Nanobody substitutions against a YhbY family RNA-binding protein

The nanobody covers a patch of its target, a YhbY family RNA-binding protein from a Myxococcales bacterium, where a short hydrophobic strand lies beside an alanine-rich helix. An aspartate and a histidine sit toward one end of that helix, and the loops flanking the strand carry further charged residues.

The target sequence: MAPSTKDLAGFQRRHLRKLAHSRKPIVFVGDAGVSDAVVAALDAALADHELVKVKLPGAEGKKALAAELAKRSSANLCGLVGHMAILFRPDPDESQIDLPTREN

The starting nanobody: QVQLQESGGGLVQAGGSLRLSCAASGNTSDIAQMGWYRQAPGKEREFVAGIYKEITYYADSVKGRFTISRDNAKNTVYLQMNSLKPEDTAVYYCAANSYYSDSEYWGQGTQVTVSS

Here is the predicted structure of the unmutated complex.
Amino acid sequence: MAPSTKDLAGFQRRHLRKLAHSRKPIVFVGDAGVSDAVVAALDAALADHELVKVKLPGAEGKKALAAELAKRSSANLCGLVGHMAILFRPDPDESQIDLPTREN
Amino acid sequence: QVQLQESGGGLVQAGGSLRLSCAASGNTSDIAQMGWYRQAPGKEREFVAGIYKEITYYADSVKGRFTISRDNAKNTVYLQMNSLKPEDTAVYYCAANSYYSDSEYWGQGTQVTVSS
């Protein structure tokens, strides 16, 4: 089953982007792009934190890089803000982040 | 609050090696990621190498020549730089991020100059 499906509602993605606002990126993409090592680091970070910001190297091609990160890490892309991709992958058994169930 | 102190920079001939150190002190228990960045004159600061848990990753320009490592007992991150080239000349910065803090920490930088 491909976990890159967009299971989140728009208000849920908005909630996650807001929550991520005060968090710092802990994975960085350099001039090598989305390497296997970057994906391994992102996978570990998502397992630890569920919601992770990834710093991208520049404006050119950032949408493609963000999509690749989400696909290869089986995460939902919640947004691309400036040079930051916001990725979410909840733990199926021990979720840490509560999602809103209705739009307010 | 976290303080980062780099050391190990200097002048070296092309082909040579240097090892940079970055010692973290203060409230270090919340640091999630550490890495190295560099800025050459007239260029933007660029990512060099990062370490998250045991996973290391590198900019393409340094892969195979540079190695990042961590000594958790000393709260210190190292950058072993081998086969140095003149284009590696830059100020090298250590950086650390805490996941739940609004704080991003940077060292003052250490100059690396590679002569041909």

Every structure here is predicted, and each binding outcome is inferred from those models, with nothing measured. Residues are numbered sequentially along each chain, not by an antibody scheme. Each mutant is made from the incumbent, the best design so far, and its substitution is carried forward only if it improves on that design.

Following I55→A, how does the nanobody compare with the starting design? It is predicted to bind far worse. In CDR2, I55 rests against A40 and A41 of the target helix, and with alanine there the nanobody cannot be placed reliably. These small target residues probably need a larger hydrophobic partner to reach them.

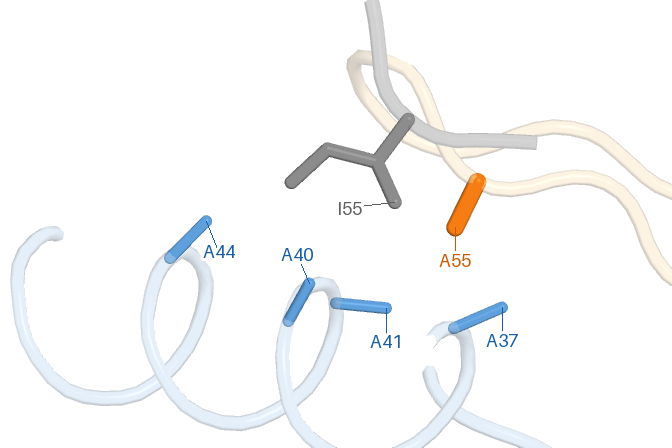
I55→A is shown with the old side chain in gray, the new one in orange and target residues A37, A40, A41 and A44 in blue. Each close-up shows one of several predicted models, with close polar atoms joined by dashes; the description keeps to bonds found in a majority of the models.

Does Y52→K reduce binding? Yes, predicted binding falls steeply. This CDR2 tyrosine lies against the target's I26, A44 and A45 and hydrogen bonds to its D48 and H49. The mutant has no dependable bound position. Lysine could in principle pair with the aspartate, but seems a poor replacement for a ring on the hydrophobic surface.

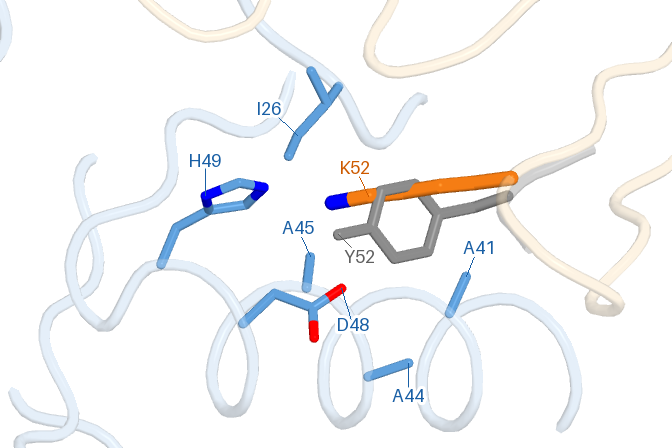
Y52→K is overlaid on the earlier design's pose, near target I26, A44, A45, D48 and H49.

How does Y99→W alter recognition of the target? Modelled recognition becomes much worse. Y99, in CDR3, touches target R23, I26 and H49, with hydrogen bonds to R23 and the backbone of L51. No convincing complex emerges with tryptophan, whose double ring may be too bulky for this spot.

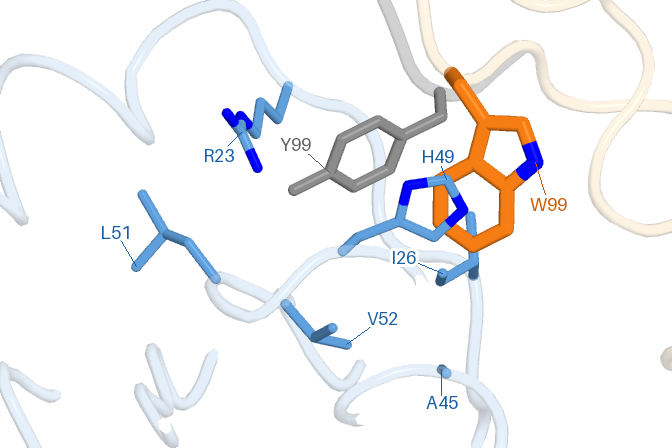
Y99→W appears beside target R23, I26, H49 and L51.

Does A59→I raise binding? It does in the prediction, and this mutant becomes the incumbent. A59 in CDR2 only grazes target D31, whereas isoleucine settles against target G30. Glycine has no side chain, so a longer aliphatic group plausibly fills the space over it. The nanobody's E104 also gains contact with target K24, which may contribute.

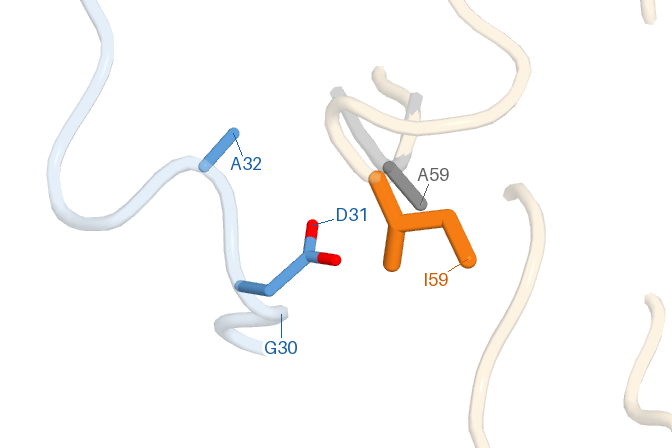
A59→I faces target G30, D31 and A32.

Following D102→S, how does binding compare with the incumbent's? It is predicted to be about the same, so D102 stays. This CDR3 aspartate brushes target S22 and K24, while serine sits against S22 and hydrogen bonds to its backbone. The new bond brings no clear benefit, perhaps because it merely replaces one with water.

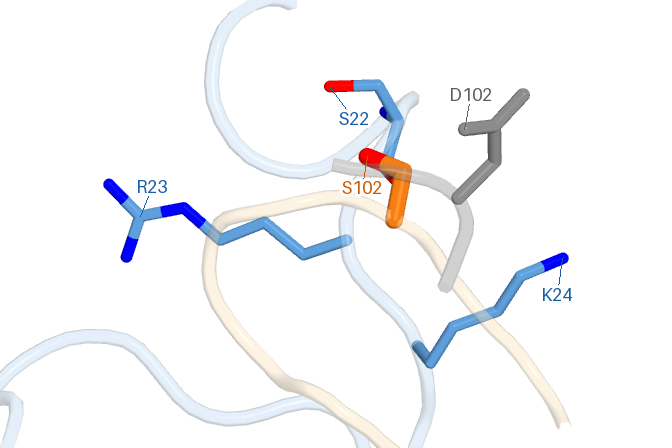
D102→S is drawn with target S22, R23 and K24.

Does Y99→W reduce binding with I59 in place? Yes, the predicted loss is again large. In this incumbent, Y99 contacts target R23, I26, H49 and L51 and keeps its hydrogen bonds, while tryptophan leaves the complex uncertain. The change in CDR2 apparently does nothing to make room for a larger ring in CDR3.

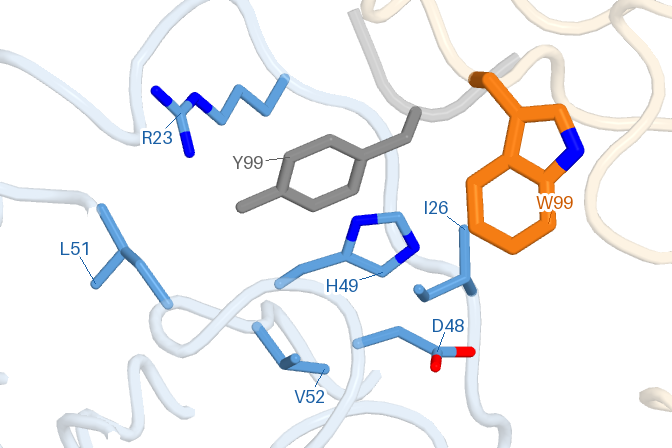
Y99→W is superimposed on the earlier design's pose, among target R23, I26, H49 and L51.

How does N97→G affect recognition? Predicted recognition deteriorates sharply. N97 in CDR3 leans on target K24 and hydrogen bonds to the backbone of target P25. The glycine mutant cannot be positioned with confidence. Losing the side chain may cost those contacts, and glycine may also make the loop too flexible.

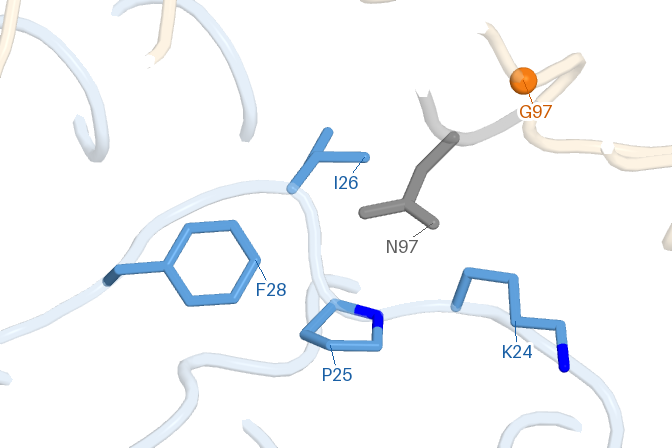
N97→G lies alongside target K24, P25, I26 and F28.

Does I59→H raise binding? It doesn't; computed binding drops a long way. Histidine replaces the CDR2 isoleucine that covers target G30, and no trustworthy arrangement results. Since alanine is tolerated and isoleucine preferred, this position seems to suit an aliphatic side chain better than a polar ring.

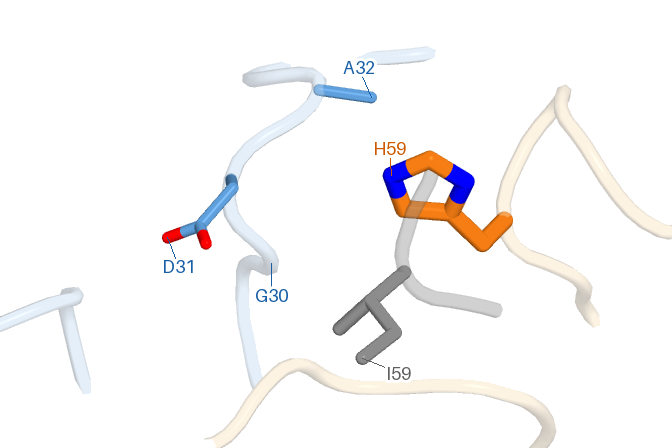
I59→H is shown next to target G30, D31 and A32.

Following Y57→F, how does the mutant compare with the incumbent? It is expected to bind far worse. Y57 in CDR2 nestles among target F28, A37, V38 and A41 and hydrogen bonds to the backbone of F28. Phenylalanine lacks only the hydroxyl, yet gives no reliable complex, suggesting that this bond to the strand is an important anchor.

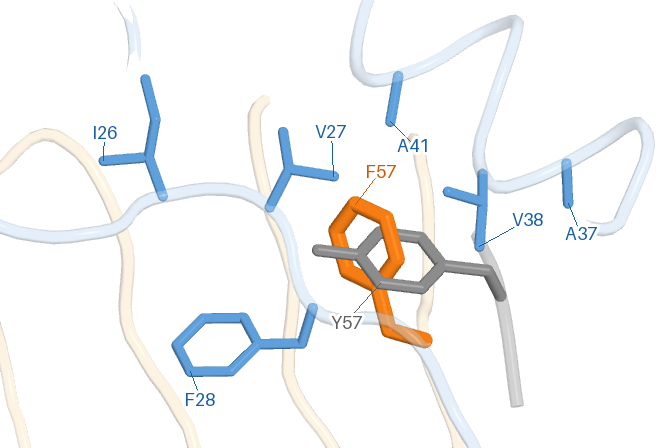
Y57→F sits among target F28, A37, V38 and A41.

Does Y57→S reduce binding? Yes, by a wide margin in the prediction. Serine has a hydroxyl but is probably too short to reach the backbone of target F28 or fill the space beside the helix, and the nanobody's placement becomes doubtful. Together with the phenylalanine result, this suggests that both ring and hydroxyl are needed.

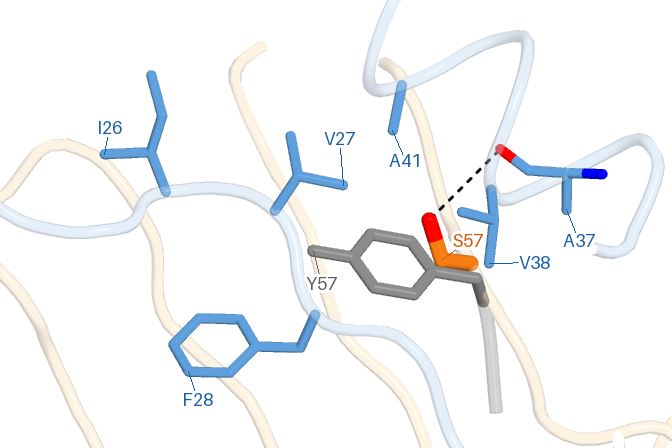
Y57→S is pictured with target F28, A37, V38 and A41.

How does Y99→P alter recognition? Modelled recognition improves, and the new incumbent carries I59 and P99. Proline gives up tyrosine's hydrogen bonds to target R23 and L51 but still touches I26 and H49, and its backbone now hydrogen bonds with that of target K24. Nearby, the nanobody's Y100 gains a hydrogen bond to target H49, while its N97 loses its packing against K24 and its bond to P25. Compact, rigid proline may hold CDR3 in a shape that fits better overall.

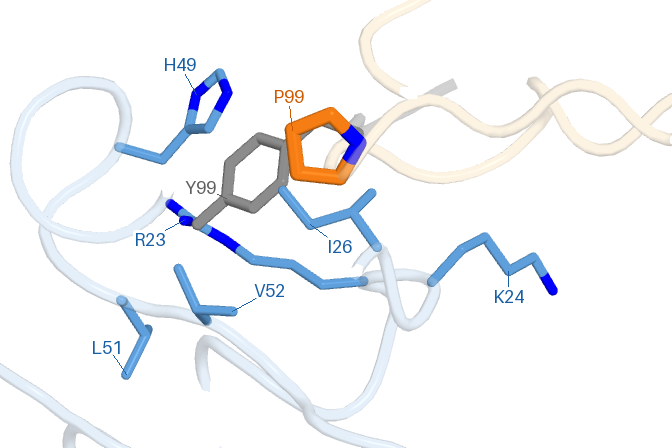
Y99→P appears with target R23, K24, I26, H49 and L51.

Does Y52→F raise binding? It doesn't; predicted binding is much weaker. The CDR2 ring still rests on target I26, A44 and A45, but the hydrogen bonds to target D48 and H49 disappear with the hydroxyl. Because the packing survives, those bonds are the likeliest explanation for the loss.

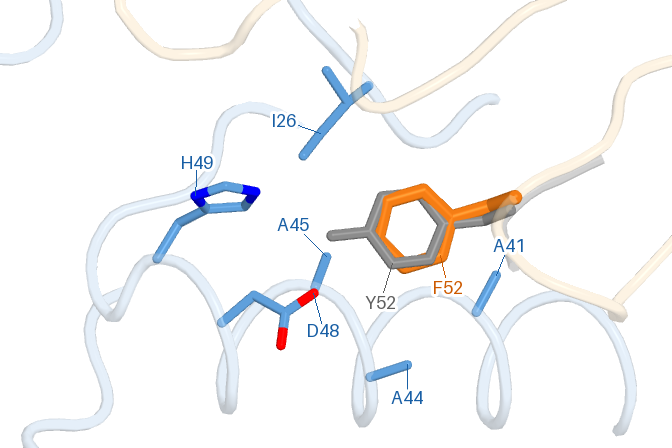
Y52→F faces target I26, A44, A45, D48 and H49.

Following N97→E, how does binding compare with the incumbent's? It is computed to be far worse. The nanobody's N97 now only skims target K24, P25, I26 and F28, so lost contacts hardly explain why glutamate yields no credible complex. A longer, charged side chain may be hard to accommodate here, and the glycine result hints that asparagine also supports the loop's shape.

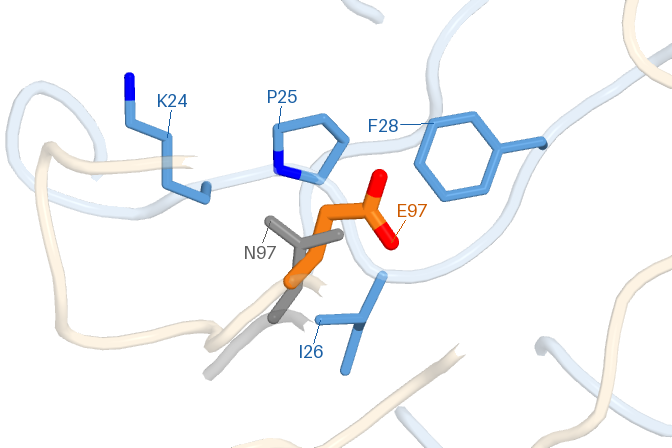
N97→E is drawn beside target K24, P25, I26 and F28.

Does Y52→E reduce binding? Yes, the model predicts a severe loss. Glutamate removes the CDR2 ring that covers target I26, A44 and A45, and no bound position is well supported. It would also bring a negative charge near target D48, probably exchanging a hydrogen bond for repulsion.

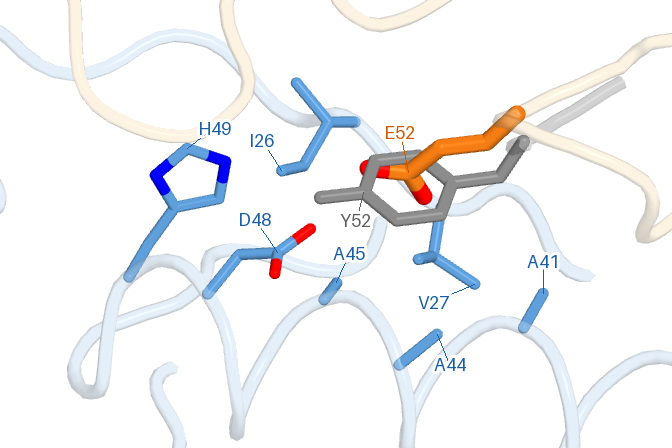
Y52→E is laid onto the earlier design's pose, with target I26, A44, A45, D48 and H49.

How does Y100→R change recognition? Predicted recognition worsens greatly. Y100 in CDR3 lies against target R23 and H49 and hydrogen bonds to the histidine. With arginine, the way the proteins meet is uncertain. The missing aromatic ring may be responsible, perhaps compounded by a positive charge beside target R23.

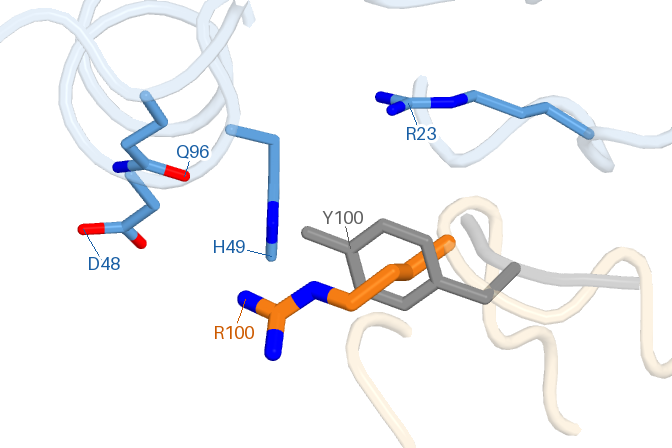
Y100→R is overlaid on the earlier design's pose, near target R23, D48 and H49.

Does Y52→W raise binding? It doesn't; expected binding is far lower. Tryptophan keeps an aromatic surface in CDR2, but the mutant finds no convincing fit. Its larger ring probably cannot reproduce the way tyrosine covers the helix while presenting a hydroxyl to target D48 and H49.

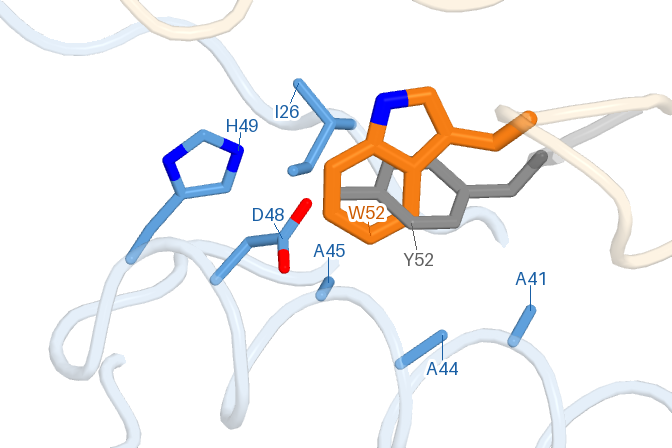
Y52→W is shown among target I26, A44, A45, D48 and H49.

Following Y100→G, how does the mutant compare with the incumbent? It is predicted to bind much less well. Glycine removes the CDR3 side chain that meets target R23 and H49, and the complex cannot be modelled dependably. Arginine fares poorly too, so the tyrosine's own packing and hydrogen bond seem to matter.

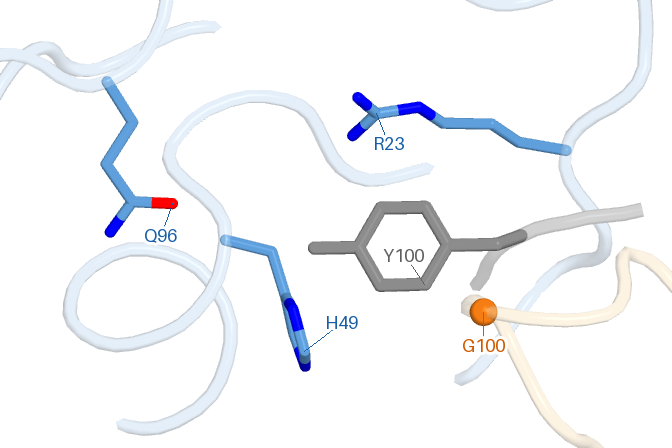
Y100→G appears beside target R23, H49 and Q96.

Does S101→A reduce binding? No, predicted binding increases, and this mutant becomes the incumbent. S101 in CDR3 makes only glancing contact with target S22 and R23, whereas A101 hydrogen bonds through its backbone to target K24. The nanobody's N97 also comes to rest against target F28. Neither gain involves alanine's methyl group, so a small adjustment of the loop is a plausible cause.

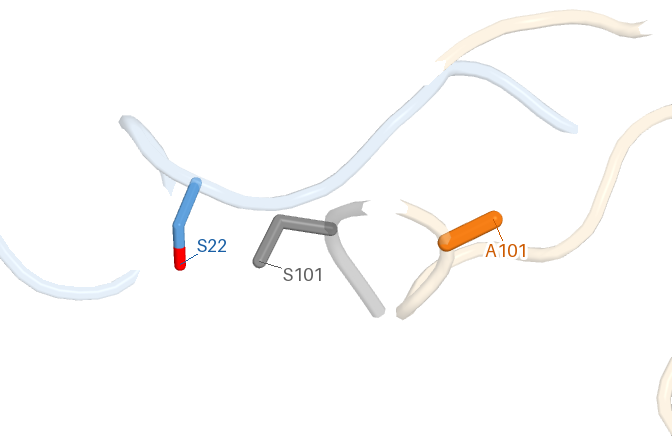
S101→A is drawn with target S22.

The best design overall carries A59→I/Y99→P/S101→A. It is predicted to bind far better than the starting nanobody, although its modelled interface is only moderately confident.

Its sequence: QVQLQESGGGLVQAGGSLRLSCAASGNTSDIAQMGWYRQAPGKEREFVAGIYKEITYYIDSVKGRFTISRDNAKNTVYLQMNSLKPEDTAVYYCAANSPYADSEYWGQGTQVTVSS

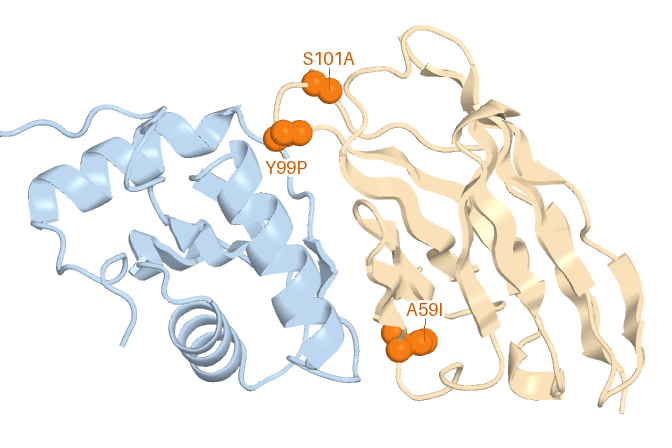
The whole final complex shows the target in pale blue and the nanobody in pale orange, with the side chains that differ from the start as orange spheres.

What does this target want from a binder? In CDR2, the predictions favor tyrosines at 52 and 57, each combining a ring on a hydrophobic surface with hydrogen bonding, the first to target D48 and H49 and the second to the backbone of target F28. They favor isoleucines at 55 and 59, which reach the target's small alanine and glycine residues. The nanobody's Q33, Y37 and F47 also surround target F28, and its K53 forms a salt bridge with target D48, though no mutant tests these positions.

In CDR3, the predictions favor asparagine at 97, proline at 99, tyrosine at 100 and alanine at 101. This combination lets the loop's backbone bond to target K24 while the tyrosine engages target R23 and H49. Position 102 accepts aspartate or serine about equally.

The models argue against replacing the tyrosines at 52, 57 and 100, even with phenylalanine at the first two. They also disfavor shortening 55 to alanine, putting histidine at 59 or tryptophan at 99, and introducing glycine or glutamate at 97.